The surface covered by this binder is a largely helical stretch at the N-terminus of an acyltransferase from Bacteroidales, where leucines, isoleucines and a tryptophan lie alongside a few basic side chains. The starting design was a 64-residue minibinder that met it with two helices. Nothing here was tested at the bench: the structures and all effects on binding were predicted by a model.

Target sequence: MNRILFYLLRLLAFISRSICAKWYMPLIMKAHKRVGVEFIGAPEYIHYDAFLDANPGNGGRLVIGNGCVISTKTVILTHDWSFLIGMRAINAEDIGFNDMAFKSVTIGEHSFIGAGAIVLPGTKIGKYCIIGAGAVIKGNIEDYSIMIGNPAKKYADVREWGEHLISKYDR

Starting binder: SFDGLSPAERKAGRINAFDQMVDSAFQIVDIDNAGDKSDAAVARVEELTERLIRNAPILIELLQ

Computed backbone of the complex, before any changes:
Amino acid sequence: MNRILFYLLRLLAFISRSICAKWYMPLIMKAHKRVGVEFIGAPEYIHYDAFLDANPGNGGRLVIGNGCVISTKTVILTHDWSFLIGMRAINAEDIGFNDMAFKSVTIGEHSFIGAGAIVLPGTKIGKYCIIGAGAVIKGNIEDYSIMIGNPAKKYADVREWGEHLISKYDR
Amino acid sequence: SFDGLSPAERKAGRINAFDQMVDSAFQIVDIDNAGDKSDAAVARVEELTERLIRNAPILIELLQ
């Protein structure tokens, strides 16, 4: 039942783009809320093919701030099963596996997640951040950061970049 | 049926049908999320599902 209703809402969202675009974001949000994604306010846009992994029952919460843009082919993860292999390699019991395997992700308000970016478990992205296309993000990302690459590095401050953009144009 | 309607009237009819499908889908999801399995909830879900089925041809048309 849960997956059927999720996919129904996504199908309706996809169709809404051609007949009644006002429903696109409400349908996308309803679908993701159903599978455990938490929203503060409303995102500006989430592409329908974005993979938003939420595991709130296991301690891997996904919280998306107001006004965020999540681009096509993004992957946001709140769990990592590779820890199972690490534990097996040292013959450890499954003590604490869920604590290792599930970690929350937060995305601060008005942040942009570029196409094909991967956000790893435990990542905290601040407000007004720009995550470059194809970037792989892990860790605590300071407010107003432009992050690029794999592993991602801070390229610039968003505010300085904004001032530079304005200086180029007569506004 | 939208036979005999202008292009604008046909578009308005499709938009209205789609709005009703979204409303039905939201209500079904809300009932399911609440975990309400009472006879009244089951009957309501059946009614809402029938509404979705009545409007299903519009989904097929829009996918073309």

The first mutant, I15T, appeared in the model to compromise binding. Ile15, in the binder's first helix, had rested against the target's Ile19, and with threonine the model could not place the binder reliably. Threonine keeps the branched shape but is smaller and carries a hydroxyl, probably a poor match for a greasy neighbour.

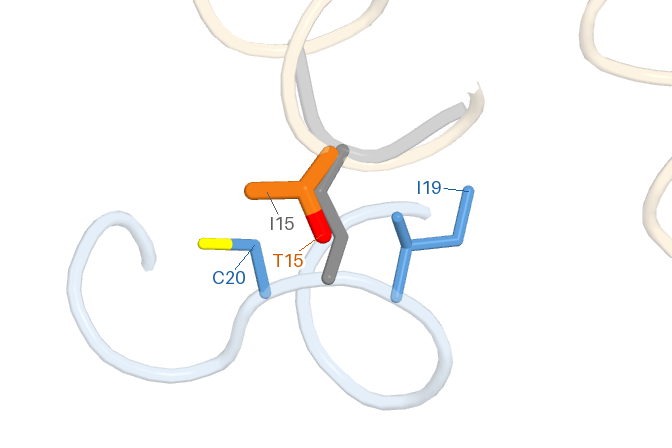
I15T near target Ile19 and Cys20, with the old side chain gray, the new one orange and target residues blue. The close-ups each come from a single predicted structure, whose polar contacts are dashed; a bond that most other predictions lack is treated as absent in the text.

Carrying M21K and V29Q, the binder was predicted to be severely impaired relative to the current lead, still the starting design. Its Met21 had only grazed the target's Leu12, while Val29 had nestled against target Leu5, Leu9 and Lys30. Both mutations put polar groups near leucines, and no dependable pose emerged, but this mutant alone could not apportion the blame.

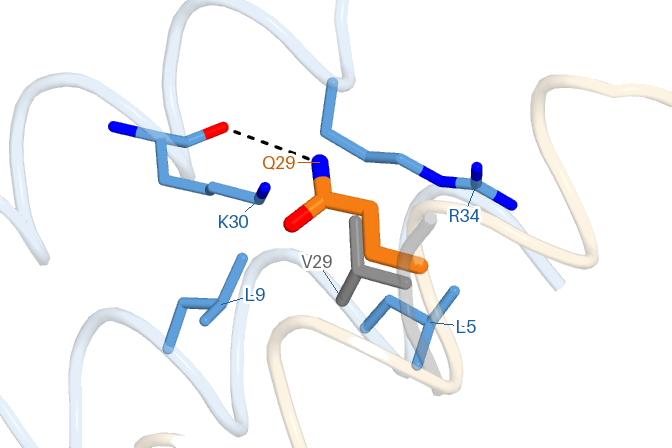
V29Q with target Leu5, Leu9, Lys30 and Arg34.

Binding-wise, the F26I mutant was computed to be much weaker. The binder's Phe26 had spread across target Leu9, Trp23, Pro26, Leu27 and Lys30, and without it the docking became uncertain. Isoleucine is hydrophobic too, so the likely problem was the loss of a broad ring's reach.

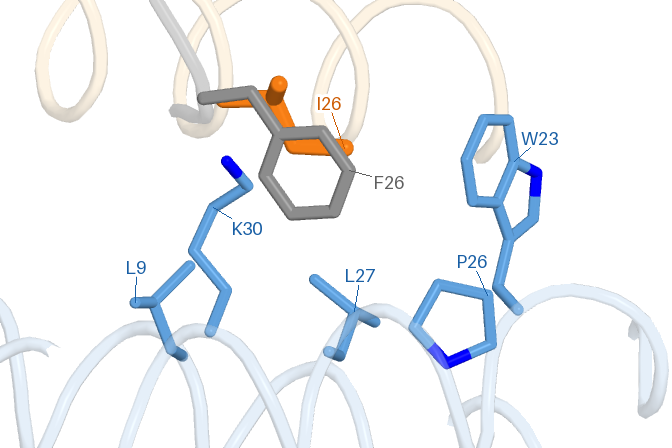
F26I among target Leu9, Trp23, Pro26, Leu27 and Lys30.

Per the prediction, D30P cost a great deal of binding. The binder's Asp30 had formed a salt bridge with the target's Lys30. Proline removed the charge and also disrupts helical hydrogen bonding, and either could explain why the model found no convincing complex.

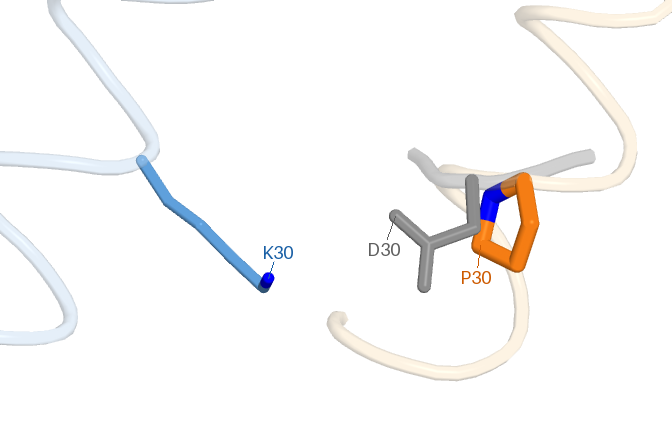
D30P beside target Lys30.

With V29Q alone, predicted binding fell far below that of the current lead. The pose was again unreliable, suggesting that a long polar amide could not replace valine against target Leu5, Leu9 and Lys30. This mutation was enough to account for the earlier double mutant, leaving the effect of M21K unknown.

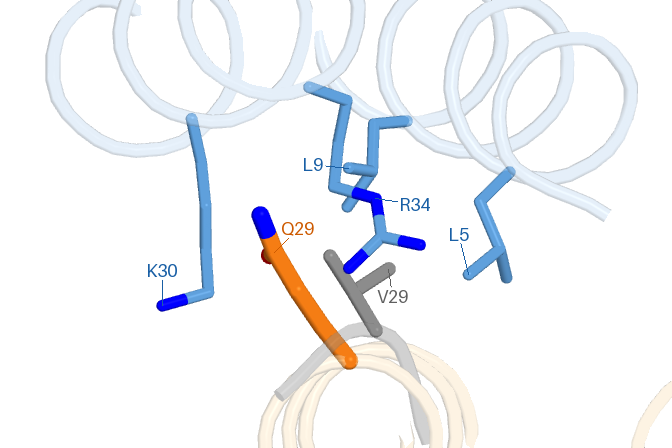
V29Q as a single mutation, with target Leu5, Leu9, Lys30 and Arg34.

For L52F, modelled binding was greatly improved. Leu52, in the binder's second helix, had hardly reached the target's Leu8, whereas phenylalanine lay against both Leu8 and Leu12. Binder Leu59 also picked up target Ile19 as Leu62 let go of it, and binder Asp19 lost its salt bridge to target Lys22. The larger ring plausibly filled a hydrophobic gap, outweighing those losses. This mutant became the current lead.

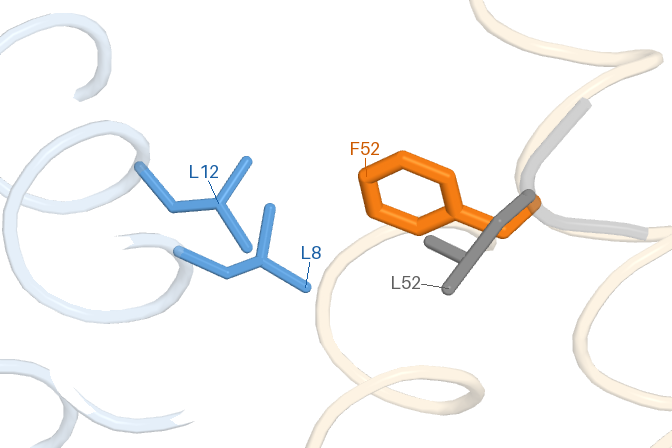
L52F with target Leu8 and Leu12.

According to the model, D19T together with A25V boosted binding. In the binder's first helix, Thr19 kept the hydrogen bond that aspartate had made to target Trp23 and added packing against it. Ala25 had only brushed target Leu8, Leu9 and Leu12, but valine settled against them, while binder Val29 lost touch with Leu9. Both mutations added nonpolar surface in sensible places, though neither was tried alone. Both joined L52F in the current lead.

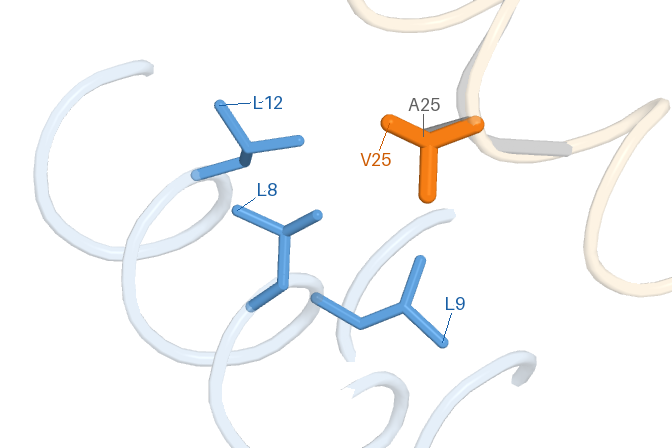
A25V with target Leu8, Leu9 and Leu12.

Carrying N33H and F52M, the binder was expected to bind far less well than the current lead. Its Asn33 had hydrogen-bonded to target Arg34, and its Phe52 had by then been leaning mainly on target Leu12. The mutant had no trustworthy pose. Histidine may have suited the arginine poorly, or flexible methionine may have been a poor substitute for the ring; the two effects could not be separated.

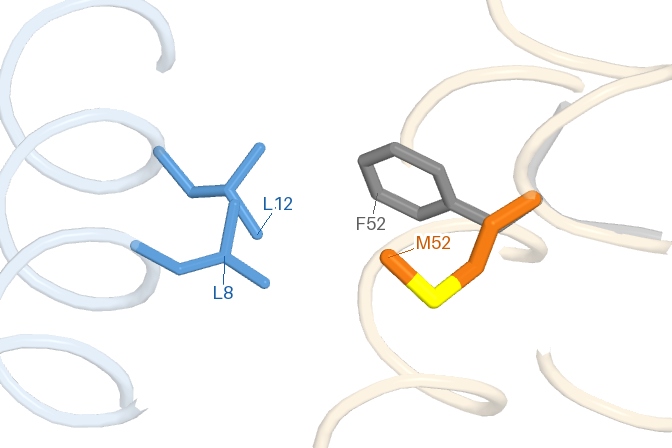
F52M with target Leu8 and Leu12.

Binding-wise, the F26L mutant was predicted to be impaired. Leucine kept the ring's contacts with target Leu27 and Lys30 and touched Trp23, but gave up Leu9 and Pro26. Elsewhere, binder Val29 regained target Leu9 and binder Phe18 lost target Leu27. The penalty was milder than isoleucine's had been in the starting design, but an aliphatic side chain again seemed unable to span this patch.

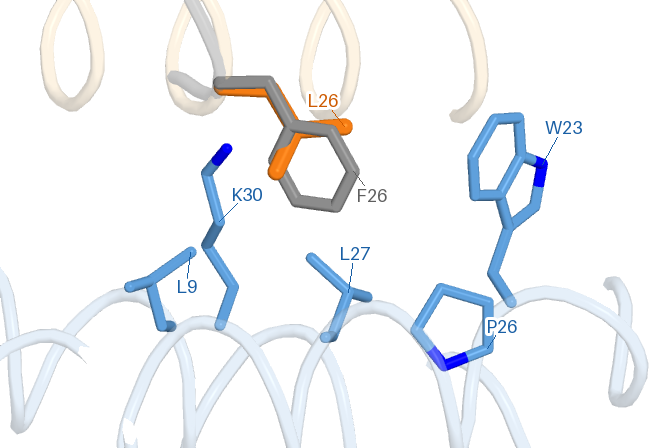
F26L among target Leu9, Trp23, Pro26, Leu27 and Lys30.

In the calculations, D32N badly compromised binding. The binder's Asp32 had lain against target Leu5 and formed a salt bridge with Arg34, and with asparagine the binder's placement became doubtful. Since the two side chains are nearly the same shape, the negative charge was probably what mattered.

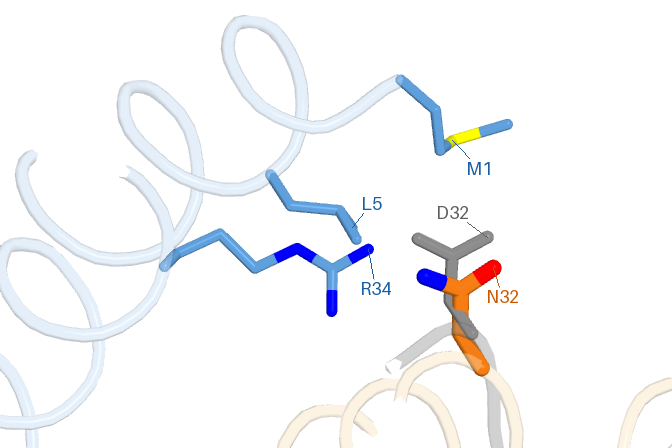
D32N near target Met1, Leu5 and Arg34.

With F52L, which restored the original leucine, the binder's predicted affinity dropped below the current lead's. Phenylalanine had pressed on target Leu12, while leucine made no lasting contact. The second helix rearranged its contacts: Leu59 moved from target Ile19 to Leu12, and Leu62 met target Ile15 and Ile19. That apparently did not compensate, supporting the idea that position 52 needed the ring's reach.

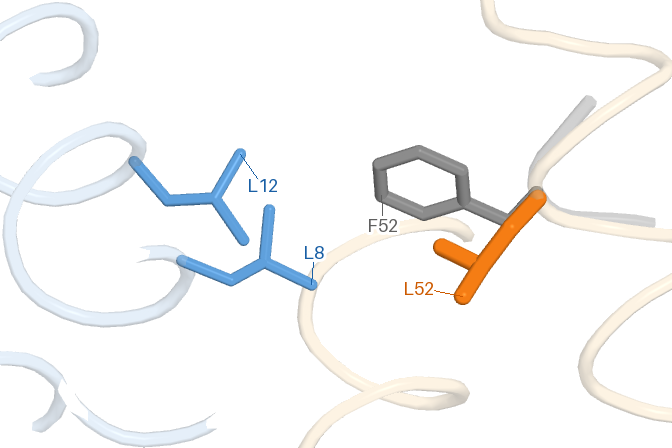
F52L with target Leu8 and Leu12.

The D30G mutant came out heavily impaired in computed binding, and the model could not dock it with confidence. Like proline, glycine removed the salt bridge to target Lys30, and it too is unfavorable in a helix. Neither mutant therefore distinguished lost charge from a destabilized backbone.

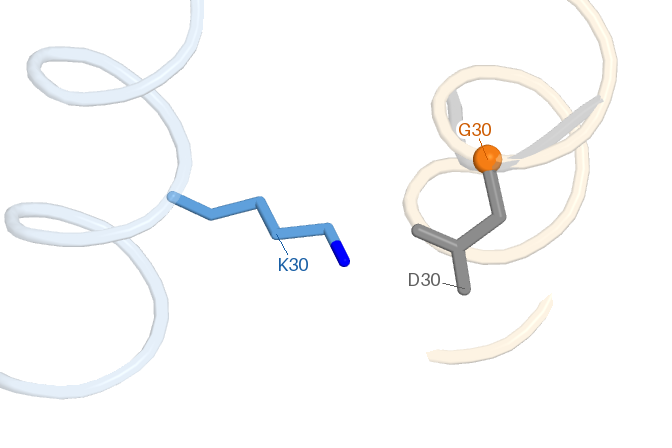
D30G beside target Lys30, with the mutant laid onto the earlier design's pose.

Per the model, F18I sharply weakened binding. Phe18, in the binder's first helix, had been surrounded by target Leu12, Ile15, Ser16, Ile19, Trp23 and Leu27. No credible pose remained with isoleucine, which was presumably too small and differently shaped to fill that space.

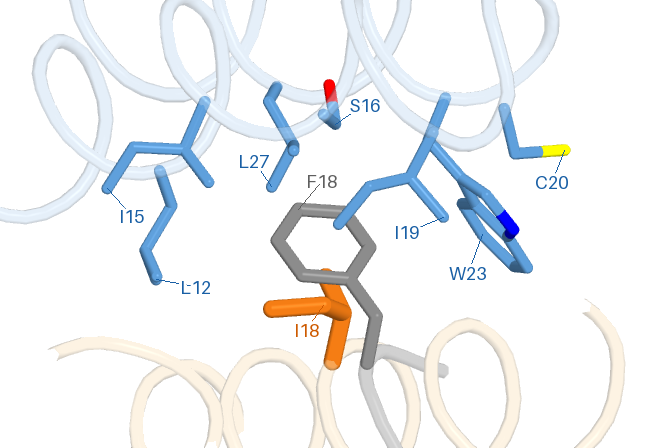
F18I among target Leu12, Ile15, Ser16, Ile19, Cys20, Trp23 and Leu27.

Carrying F26P, the binder was modelled as far weaker than the current lead. The ring that had covered target Leu9, Pro26, Leu27 and Lys30 was gone, and the complex became uncertain. Proline probably strained the first helix on top of the lost coverage inferred for isoleucine and leucine.

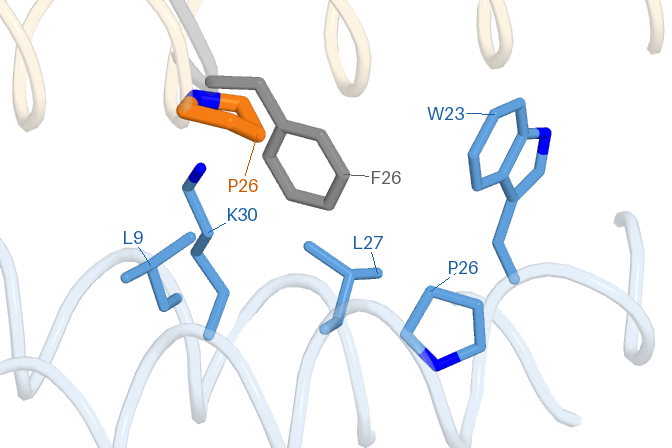
F26P with target Leu9, Trp23, Pro26, Leu27 and Lys30, the mutant laid onto the earlier design's pose.

Predicted binding for the L59Q mutant was much poorer. Leu59, in the second helix, had sat against target Ile19, while glutamine touched target Ile15 instead. Binder Met21 and Val22 gained target Leu12, and Asp32 gained target Met1. However, binder Ile15 lost target Cys20, Phe18 lost target Leu27, and Thr19 lost its hydrogen bond to target Trp23. A polar group on this greasy surface seems to have shifted the whole binder into a less favorable fit.

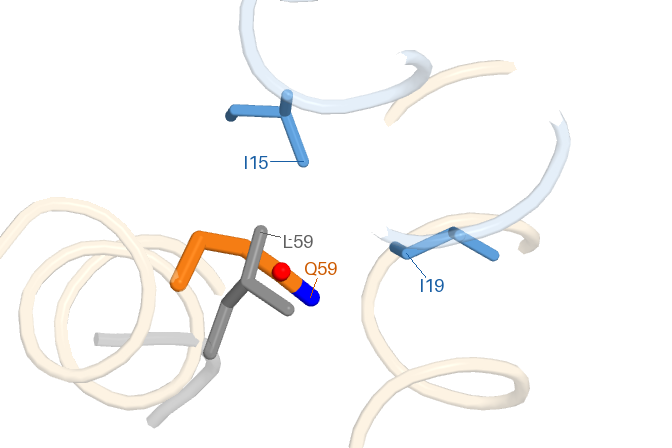
L59Q near target Ile15 and Ile19, with the old binder laid onto the new pose.

By the model's estimate, N33D strengthened binding. The hydrogen bond from the binder's Asn33 to target Arg34 became a salt bridge, with almost no change in side-chain size. This mirrored D32N and suggested that the arginine favored negative charge at both positions. The mutation was carried into the current lead.

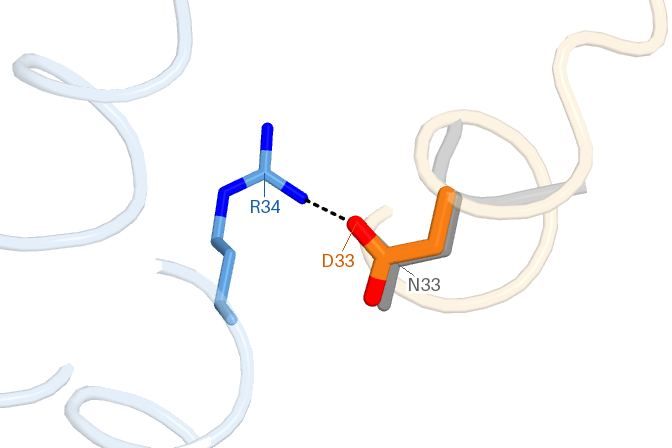
N33D beside target Arg34.

With M21F and D33E, the binder was predicted to be far weaker than the current lead. Its Met21 had skimmed target Leu12, and phenylalanine found no consistent partner, while Glu33 kept the salt bridge to target Arg34. In the second helix, Leu59 traded target Ile19 for Leu12, Leu62 gained target Ile19, and Leu63 gained target Ile15. These contacts did not explain so large a drop, and neither mutation was isolated.

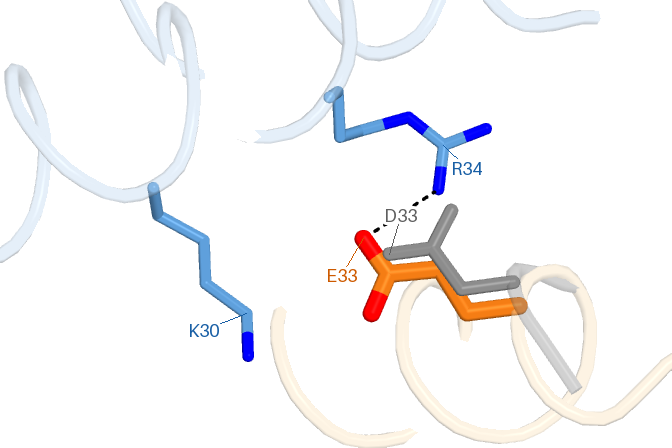
D33E near target Lys30 and Arg34.

The best design overall carried D19T, A25V, N33D and L52F. It had a confidently modelled interface and was predicted to bind far better than the starting design.

Final binder: SFDGLSPAERKAGRINAFTQMVDSVFQIVDIDDAGDKSDAAVARVEELTERFIRNAPILIELLQ

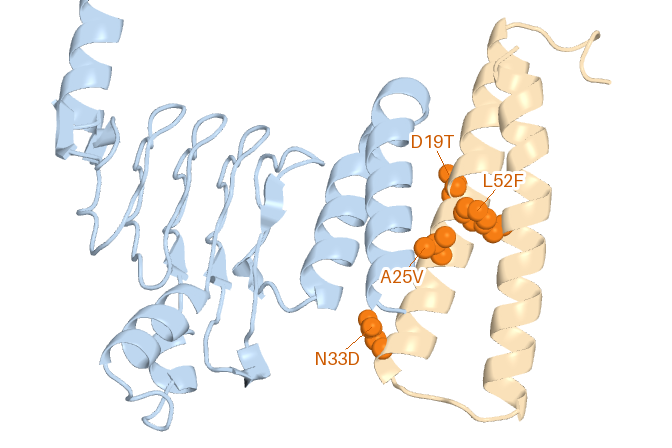
The final complex, with the target pale blue, the binder pale orange and the side chains that differ from the start as orange spheres.

For this target, the predictions favored a well-filled hydrophobic face with acidic residues at one end. Binder positions 18 and 26 did best as phenylalanines, the first reaching from target Leu12 to Trp23 and Leu27, the second covering Leu9, Pro26, Leu27 and Lys30. Another phenylalanine at 52 let the second helix reach target Leu8 and Leu12. Around these rings, the model preferred nonpolar Ile15, Val29 and Leu59 in the binder, and favored Thr19 and Val25 as a pair. Binder Val22 and Ile28 also contributed packing but were never varied. At the charged end, it favored aspartate at 30 for target Lys30, and at 32 and 33 for target Arg34.

The predictions argued against shrinking the aromatic rings, putting polar side chains at 15, 29 or 59, neutralizing the acids facing the arginine, and placing proline or glycine in the contacting stretch of the first helix.